# Side-chain requirements of a minibinder against a ribosomal subunit interface protein

The starting design was a helical minibinder of 63 residues, modelled against the ribosomal subunit interface protein of Candidatus Yanofskybacteria.

Target sequence: MKIIIYGKNIELTDSIKIYVNDKVGSTAKMLSDKDDKLAEARVEVGLPSKHHKSGEVFYAEINLSIGSKLFRANEKHIDLHSAIVQSVDELKRQLRKERDKELSKRRP

Starting binder sequence: MSLFEKLMKEYGLSVEDVFKGLSKLTGMNRKNFDHFYKKLNEDPSFSEKFKEAIIKDVKRALQ

This is the structural model for those sequences.
Amino acid sequence: MKIIIYGKNIELTDSIKIYVNDKVGSTAKMLSDKDDKLAEARVEVGLPSKHHKSGEVFYAEINLSIGSKLFRANEKHIDLHSAIVQSVDELKRQLRKERDKELSKRRP
Amino acid sequence: MSLFEKLMKEYGLSVEDVFKGLSKLTGMNRKNFDHFYKKLNEDPSFSEKFKEAIIKDVKRALQ
């Protein structure tokens, strides 16, 4: 899985890169070896604006492509790391749903 | 004492230092920080590698 990270209105620090790679990368174990090699996750993390002031202000957006399949999660939280985890959890739910759909098609 | 608090002590960082550093890097306010700091100390899902990276980011931001 290729992971590309963008920061919006924040510095994209080493700790944020480590965290995103760990949490988004954990979705790779839900993929076949073929799909993992095709997978590209574009992750945007940060603040809607530099002057954002209170509550549920950070966001994390994940756009995952696997060949022609596209998955998107977007979550907000008062801390950035929770927004990342919530977006990853939503992405995992979408990946499970797609896997179950594909398996039922293969079983006539 | 949590692993993160042990790392702070090892690197000579106060809670206010961590707040100032993270605020500079991400724009987090006190409310954002209090929530995150609690999780850093209580949630075992944050790896040691990640906690060390936070410390190093804070130190760099305060230089």
């Amino acid at each position: 899985m290729k992971i590309i990270i963008y920061g919006k209105n924040i510095e994209l620090t080493d700790s944020i890169k480590i965290y995103v790679n760990d949490k988004v990368g954990s979705t790779a174990k839900m993929l076949s070896d073929k799909d993992d090699k095709l997978a590209e996750a574009r992750v945007e993390v940060g603040l809607p604006s530099k002057h954002h002031k209170s509550g549920e202000v950070f966001y994390a957006e994940i756009n995952l492509s696997i060949g022609s399949k596209l998955f998107r999660a977007n979550e907000k939280h008062i801390d950035l790391h929770s927004a990342i985890v919530q977006s990853v959890d939503e992405l995992k739910r979408q990946l499970r749903k797609e896997r179950d759909k594909e398996l039922s098609k293969r079983r006539p | 004492m949590s692993l993160f608090e042990k790392l702070m002590k090892e690197y000579g960082l106060s809670v206010e230092d961590v707040f100032k550093g993270l605020s500079k890097l991400t724009g987090m306010n006190r409310k954002n920080f209090d929530h995150f700091y609690k999780k850093l100390n209580e949630d075992p899902s944050f790896s040691e590698k990640f906690k060390e990276a936070i410390i190093k980011d804070v130190k760099r931001a305060l230089q």

Leu25, in the binder's second helix, formed a backbone hydrogen bond with target Glu11, and Met28 in the following loop rested on target Phe58. From the third helix, Asn32, His35, Phe36 and Lys39 met the target between Ile78 and Ser82. Binder Phe46, in a loop, and the fourth helix lay along the target helix bearing Ser15, Ile18 and Tyr19, with binder Asp57 hydrogen-bonded to target Thr13 and Ser15.

All structures, and every gain, loss or tie in binding, were computed rather than measured. Each step mutated the parent, meaning the best design up to that point.

## 1. K51L

Once K51L was made, the binder was predicted to grip the target far more tightly than the parent did. Neither lysine nor leucine at this fourth-helix position kept contact with the target, although binder Thr26 now met target Ile10. Leucine may have stabilised the binder's own fold, but the contacts left the size of the gain unexplained. The mutation was carried forward.

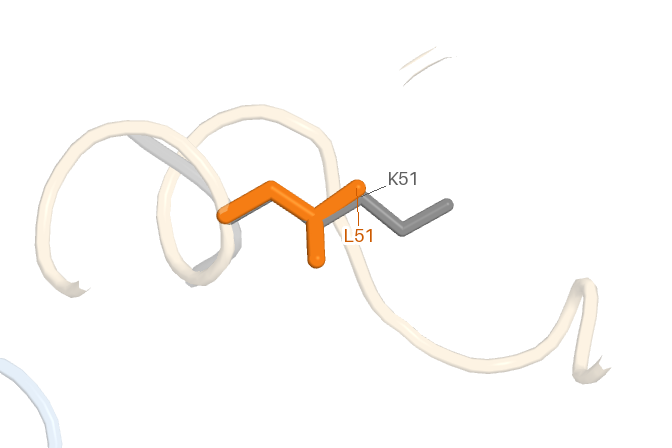
K51L, with no target residue near enough to draw; close-ups show old side chains in gray, new ones in orange and target residues in blue. Throughout, dashed lines are the polar contacts of just the one model drawn; only those that persist from model to model count as bonds in the text.

## 2. H35Y

Modelled engagement of the target by the H35Y variant intensified. In the parent, this third-helix histidine lay against target Ile78, whereas tyrosine spanned His77, Ile78 and Asp79. The larger ring probably covered more of this surface, and the variant became the parent.

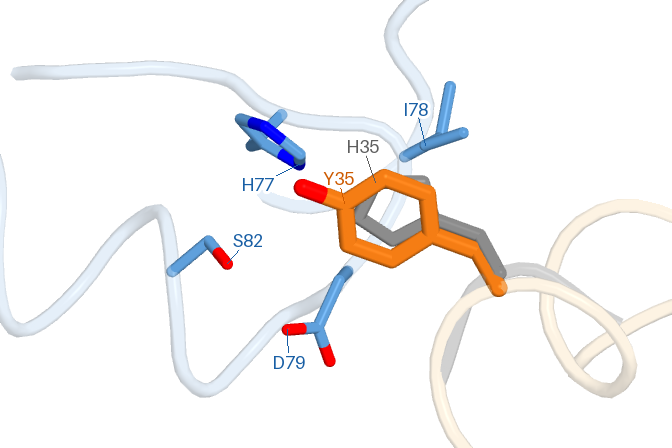
H35Y with target His77, Ile78, Asp79 and Ser82.

## 3. F46L

The F46L variant's predicted affinity for the target decreased. The loop phenylalanine had rested against target Tyr19, which leucine only grazed. The smaller side chain apparently gave up that contact with nothing in exchange, and Phe46 was retained.

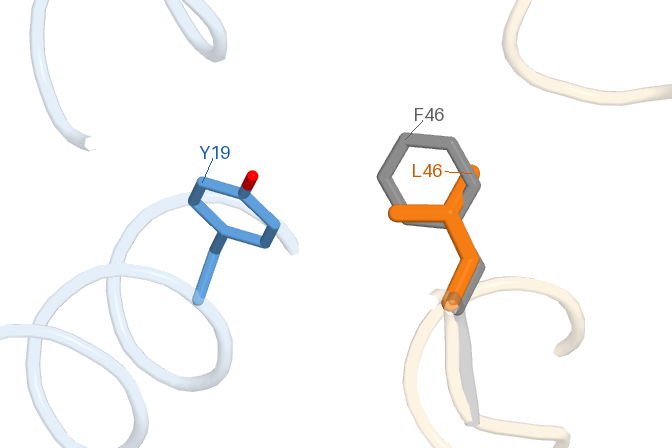
F46L beside target Tyr19.

## 4. F50Y

For the F50Y variant, computed binding was far weaker than the parent's. Tyrosine kept this fourth-helix position's contacts with target Ser15, Tyr19 and His81 and added a hydrogen bond to His81, while binder Ile54 lost touch with Ser15. Accommodating a hydroxyl in this closely surrounded site may have cost more than the bond returned. The parent was kept.

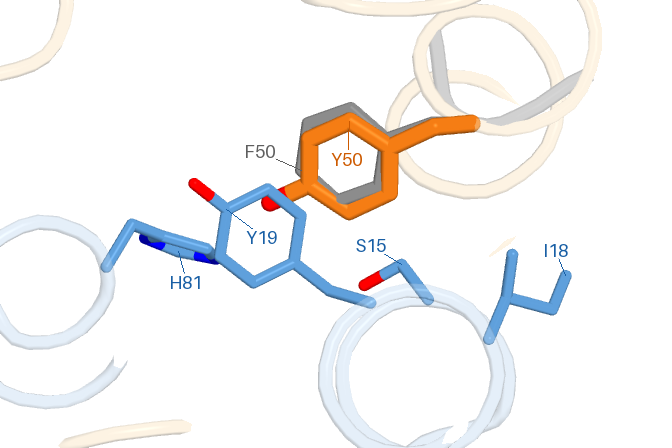
F50Y among target Ser15, Ile18, Tyr19 and His81.

## 5. F46E

With F46E in place, predicted binding stayed level. Glutamate lay against target Tyr19 as phenylalanine had, but also hydrogen-bonded to it and formed a salt bridge with target Lys23; binder Ile54 again left Ser15. These polar interactions, unavailable to leucine, plausibly compensated for the missing ring. The mutation was not adopted.

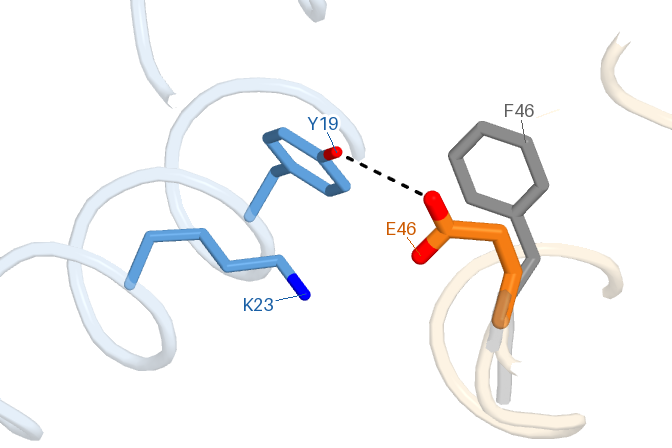
F46E with target Tyr19 and Lys23.

## 6. N32W

Once N32W was made, the binder was expected to hold the target far more loosely. The third-helix asparagine had touched target Phe58 and hydrogen-bonded to the backbone of Ile78. Tryptophan did neither, leaning instead on His77 and Ile78. Binder Leu25 also lost its backbone bond and contact with target Glu11, and Thr26 left target Phe58, suggesting that the bulky ring disturbed the neighbouring interface. Asn32 stayed.

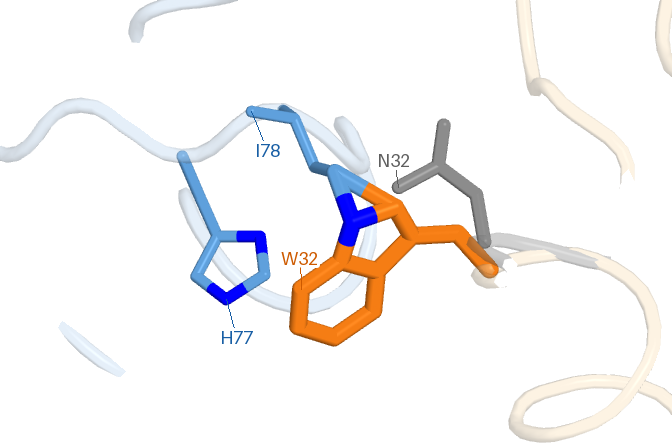
N32W with target His77 and Ile78, the old binder laid onto the new pose.

## 7. F36I

Predicted engagement of the target by the F36I variant waned sharply. Isoleucine, like phenylalanine, reached target Asp79 and His81 from the third helix, so the contacts did not explain the loss. A side chain branched at the β-carbon may have suited the helix or the site poorly. The parent was unchanged.

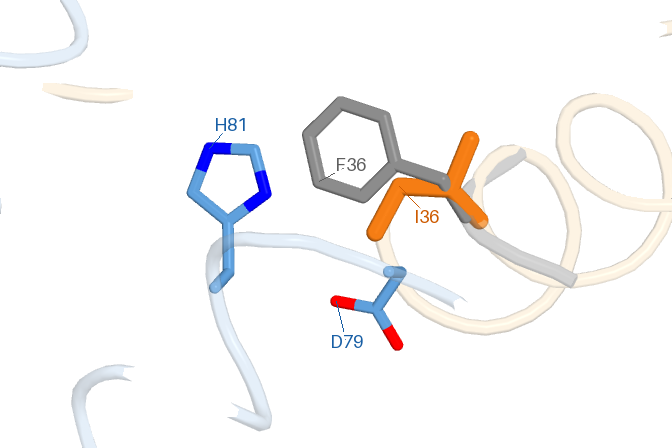
F36I against target Asp79 and His81.

## 8. Y35S

The Y35S variant's computed affinity decreased steeply. Serine kept none of the tyrosine's contacts with target His77, Ile78 and Asp79, and the binder shifted. Its Leu25 left target Glu11 and Thr13, while its Thr26 and Met28 met target His81, with Thr26 forming a backbone hydrogen bond to target Leu80. The ring thus seemed to help fix the whole pose, and it was retained.

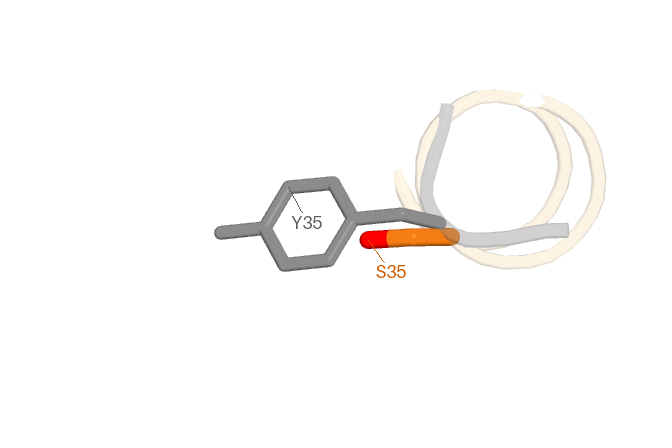
Y35S, the old binder laid onto the new pose, with no target residue near enough to draw.

## 9. K6R+L25Q+T26L

The K6R+L25Q+T26L variant was predicted to bind more strongly than the parent. Position 6, in the first helix, stayed clear of the target. In the second helix, Gln25 preserved the contacts with target Glu11 and Thr13, including the backbone bond, which requires no particular side chain. Leu26 exchanged threonine's contact with target Phe58 for Ile10 and Ile16, and binder Ile54 drew away from Ser15. Leucine against isoleucines was a plausible hydrophobic gain, but no mutation was tested alone. All three were carried forward.

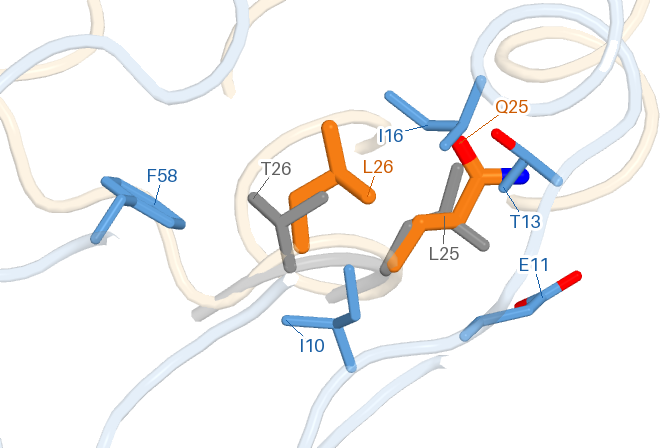
L25Q and T26L with target Ile10, Glu11, Thr13, Ile16 and Phe58.

## 10. K39R

With K39R in place, modelled binding was essentially unchanged. Arginine reproduced the third-helix lysine's salt bridge with target Asp79 and hydrogen bond to Ser82, and binder Ile54 regained Ser15. Either positive side chain appeared to serve, and Lys39 was kept.

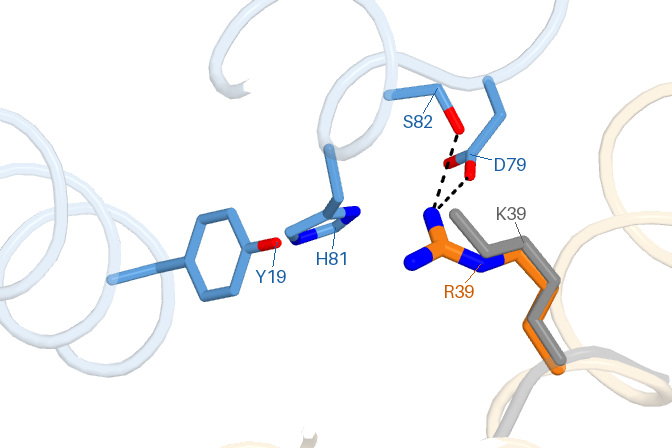
K39R with target Tyr19, Asp79, His81 and Ser82.

## 11. F36I

Once F36I was made in the current parent, the predicted grip was again far looser. This time isoleucine touched target Asp79 but lost the phenylalanine's contact with His81. Since step 7 had fared as poorly with that contact intact, its loss could not be the whole explanation. Phe36 remained.

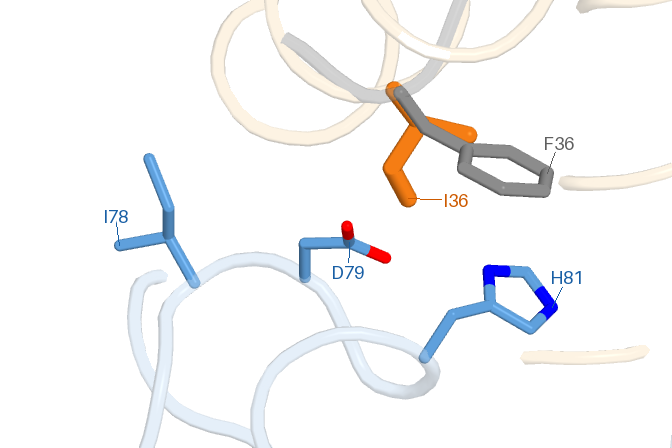
F36I with target Ile78, Asp79 and His81.

## 12. F36L

Computed engagement by the F36L variant persisted at about the parent's level. Leucine kept target His81 but lost Asp79, while binder Ile54 regained Ser15. An aromatic ring therefore seemed dispensable here, and the contrast with isoleucine pointed to side-chain shape, since leucine branches farther from the backbone and suits helices better. The parent was retained.

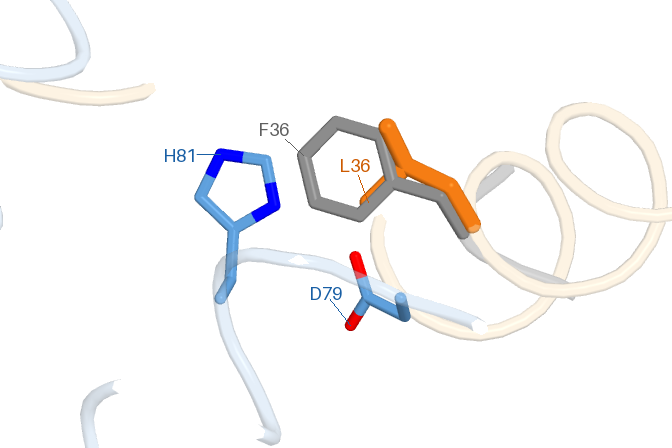
F36L beside target Asp79 and His81.

## 13. A53S

The A53S variant's predicted affinity was maintained. Serine sat against target Ser15 as the fourth-helix alanine had, and binder Ile54 also touched that residue. The added hydroxyl found no hydrogen bond with the target, so similar size probably accounted for the tie. Ala53 was kept.

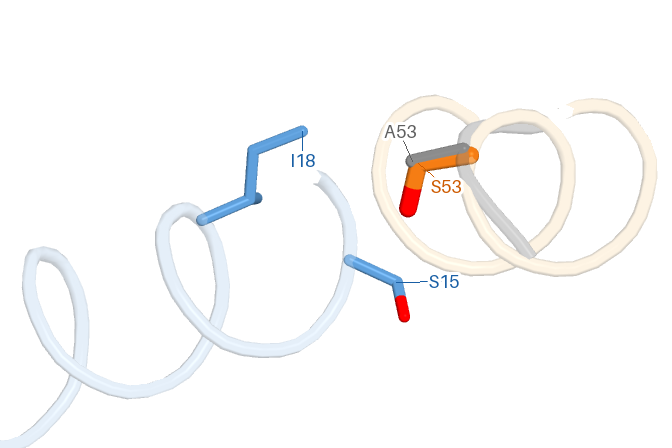
A53S near target Ser15 and Ile18.

## 14. K31R

For the K31R variant, expected binding was on par with the parent's. The third-helix lysine had no lasting contact with the target, and arginine merely brushed target Ile78. This conservative exchange at the rim of the interface was not carried forward.

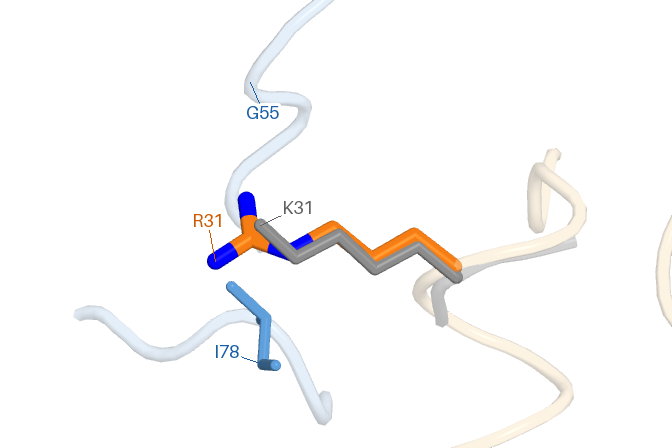
K31R with target Gly55 and Ile78.

## 15. Q25E+N32D+F50V

With Q25E+N32D+F50V in place, predicted binding fell, and the binder adopted a different pose. Glu25 hydrogen-bonded to target Thr13 but lost the backbone bond to Glu11. Asp32 left target Phe58 and Ile78 to hydrogen-bond with His81, and Val50 touched Ile18 instead of Ser15, Tyr19 and His81. Added negative charge near an acidic surface and removal of a large ring could both have contributed, but their effects were inseparable. None was kept.

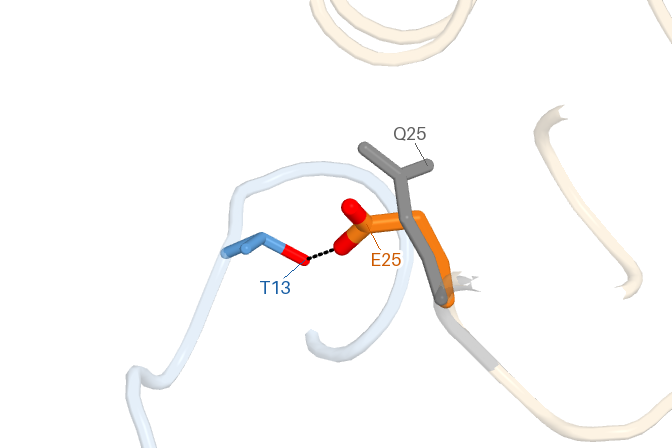
Q25E with target Thr13, the old binder laid onto the new pose.

## 16. Q25M+F50Y+I54T

Once Q25M+F50Y+I54T was made, the binder was predicted to grip more loosely than the parent. Met25 preserved glutamine's interactions with target Glu11 and Thr13, and Thr54, like the fourth-helix isoleucine, only skimmed Ser15. Tyr50 retained phenylalanine's contacts and again hydrogen-bonded to target His81. Step 4 made tyrosine the likeliest cause, although the loss here was smaller and the mutations were not separated. The parent stood.

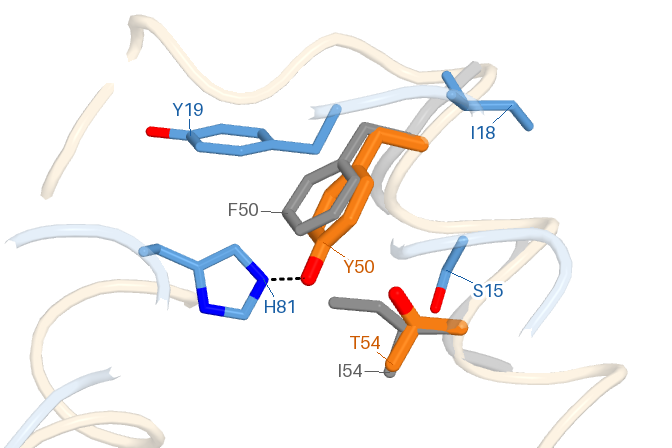
F50Y and I54T with target Ser15, Ile18, Tyr19 and His81.

## 17. G27F

Modelled engagement by the G27F variant waned greatly. The loop glycine had lightly touched target Leu47, His52 and Phe58, whereas phenylalanine pressed against Asn9 and Leu47. Binder Leu26 lost target Ile16, although Ile54 regained Ser15. The ring may have crowded the site, or the loop may have needed a backbone conformation accessible mainly to glycine. Gly27 was retained.

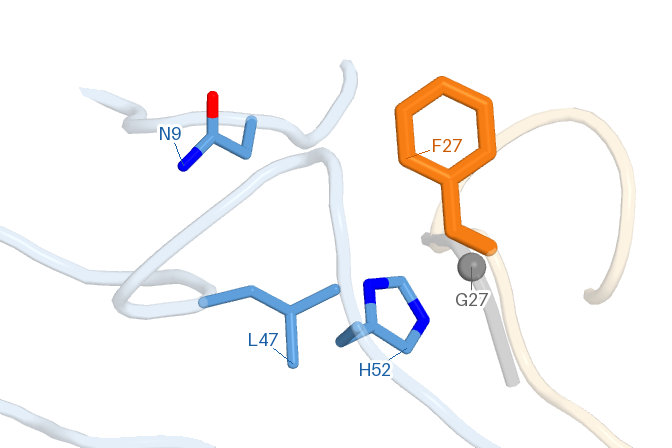
G27F with target Asn9, Leu47 and His52.

## 18. K49M

The K49M variant's predicted affinity decreased markedly. The fourth-helix lysine had lain along target Ile18, which methionine scarcely reached despite being more hydrophobic. Loss of the positive charge may also have mattered, but the contacts alone hardly explained so large a drop. Lys49 was kept.

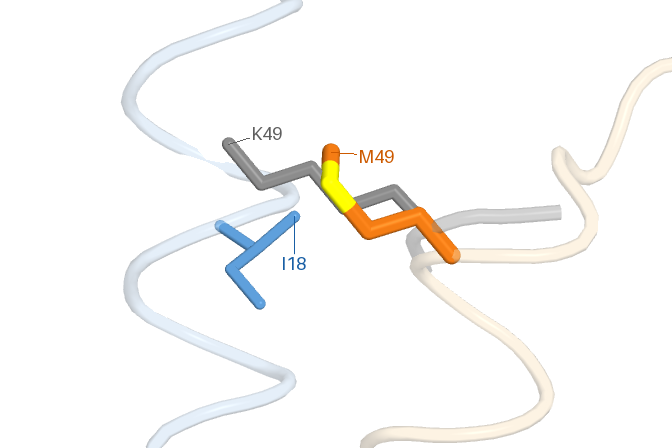
K49M beside target Ile18.

## The final design and what the target favors

The best design arose in step 9 and carried K6R+L25Q+T26L+H35Y+K51L. It was predicted to bind far better than the starting design, with a confidently modelled interface that also included a salt bridge between binder Arg60 and target Asp14.

Final binder sequence: MSLFERLMKEYGLSVEDVFKGLSKQLGMNRKNFDYFYKKLNEDPSFSEKFLEAIIKDVKRALQ

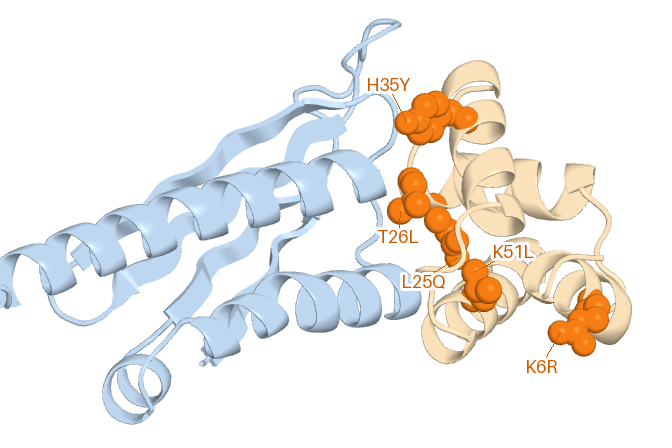
The final complex, with the target in pale blue, the binder in pale orange and side chains differing from the start as orange spheres.

The predictions favored a large aromatic residue at binder position 35, with tyrosine covering target His77 to Asp79, and phenylalanine at 50 against Ser15, Tyr19 and His81. Around these, they favored asparagine at 32 to bond with the target's Ile78 backbone, phenylalanine or leucine at 36 against His81, and a positive side chain at 39 for Asp79 and Ser82. Target Tyr19 accepted either phenylalanine or a hydrogen-bonding glutamate at 46, while lysine was preferred at 49 beside Ile18, and alanine or serine served at 53 beside Ser15.

The backbone bond from binder position 25 to target Glu11 survived with leucine, glutamine or methionine. Leu26 against target Ile10 and Ile16 was supported only as part of a combination, whereas Leu51 helped on its own without touching the target. Binder Met28 and Asp57 contributed contacts but were never varied.

The predictions disfavored bulky rings at binder positions 27 and 32, serine at 35, isoleucine at 36, leucine at 46, methionine at 49 and tyrosine at 50. An extra hydrogen bond or a more hydrophobic side chain did not by itself improve modelled binding, which appeared to depend on how well each residue fitted its site.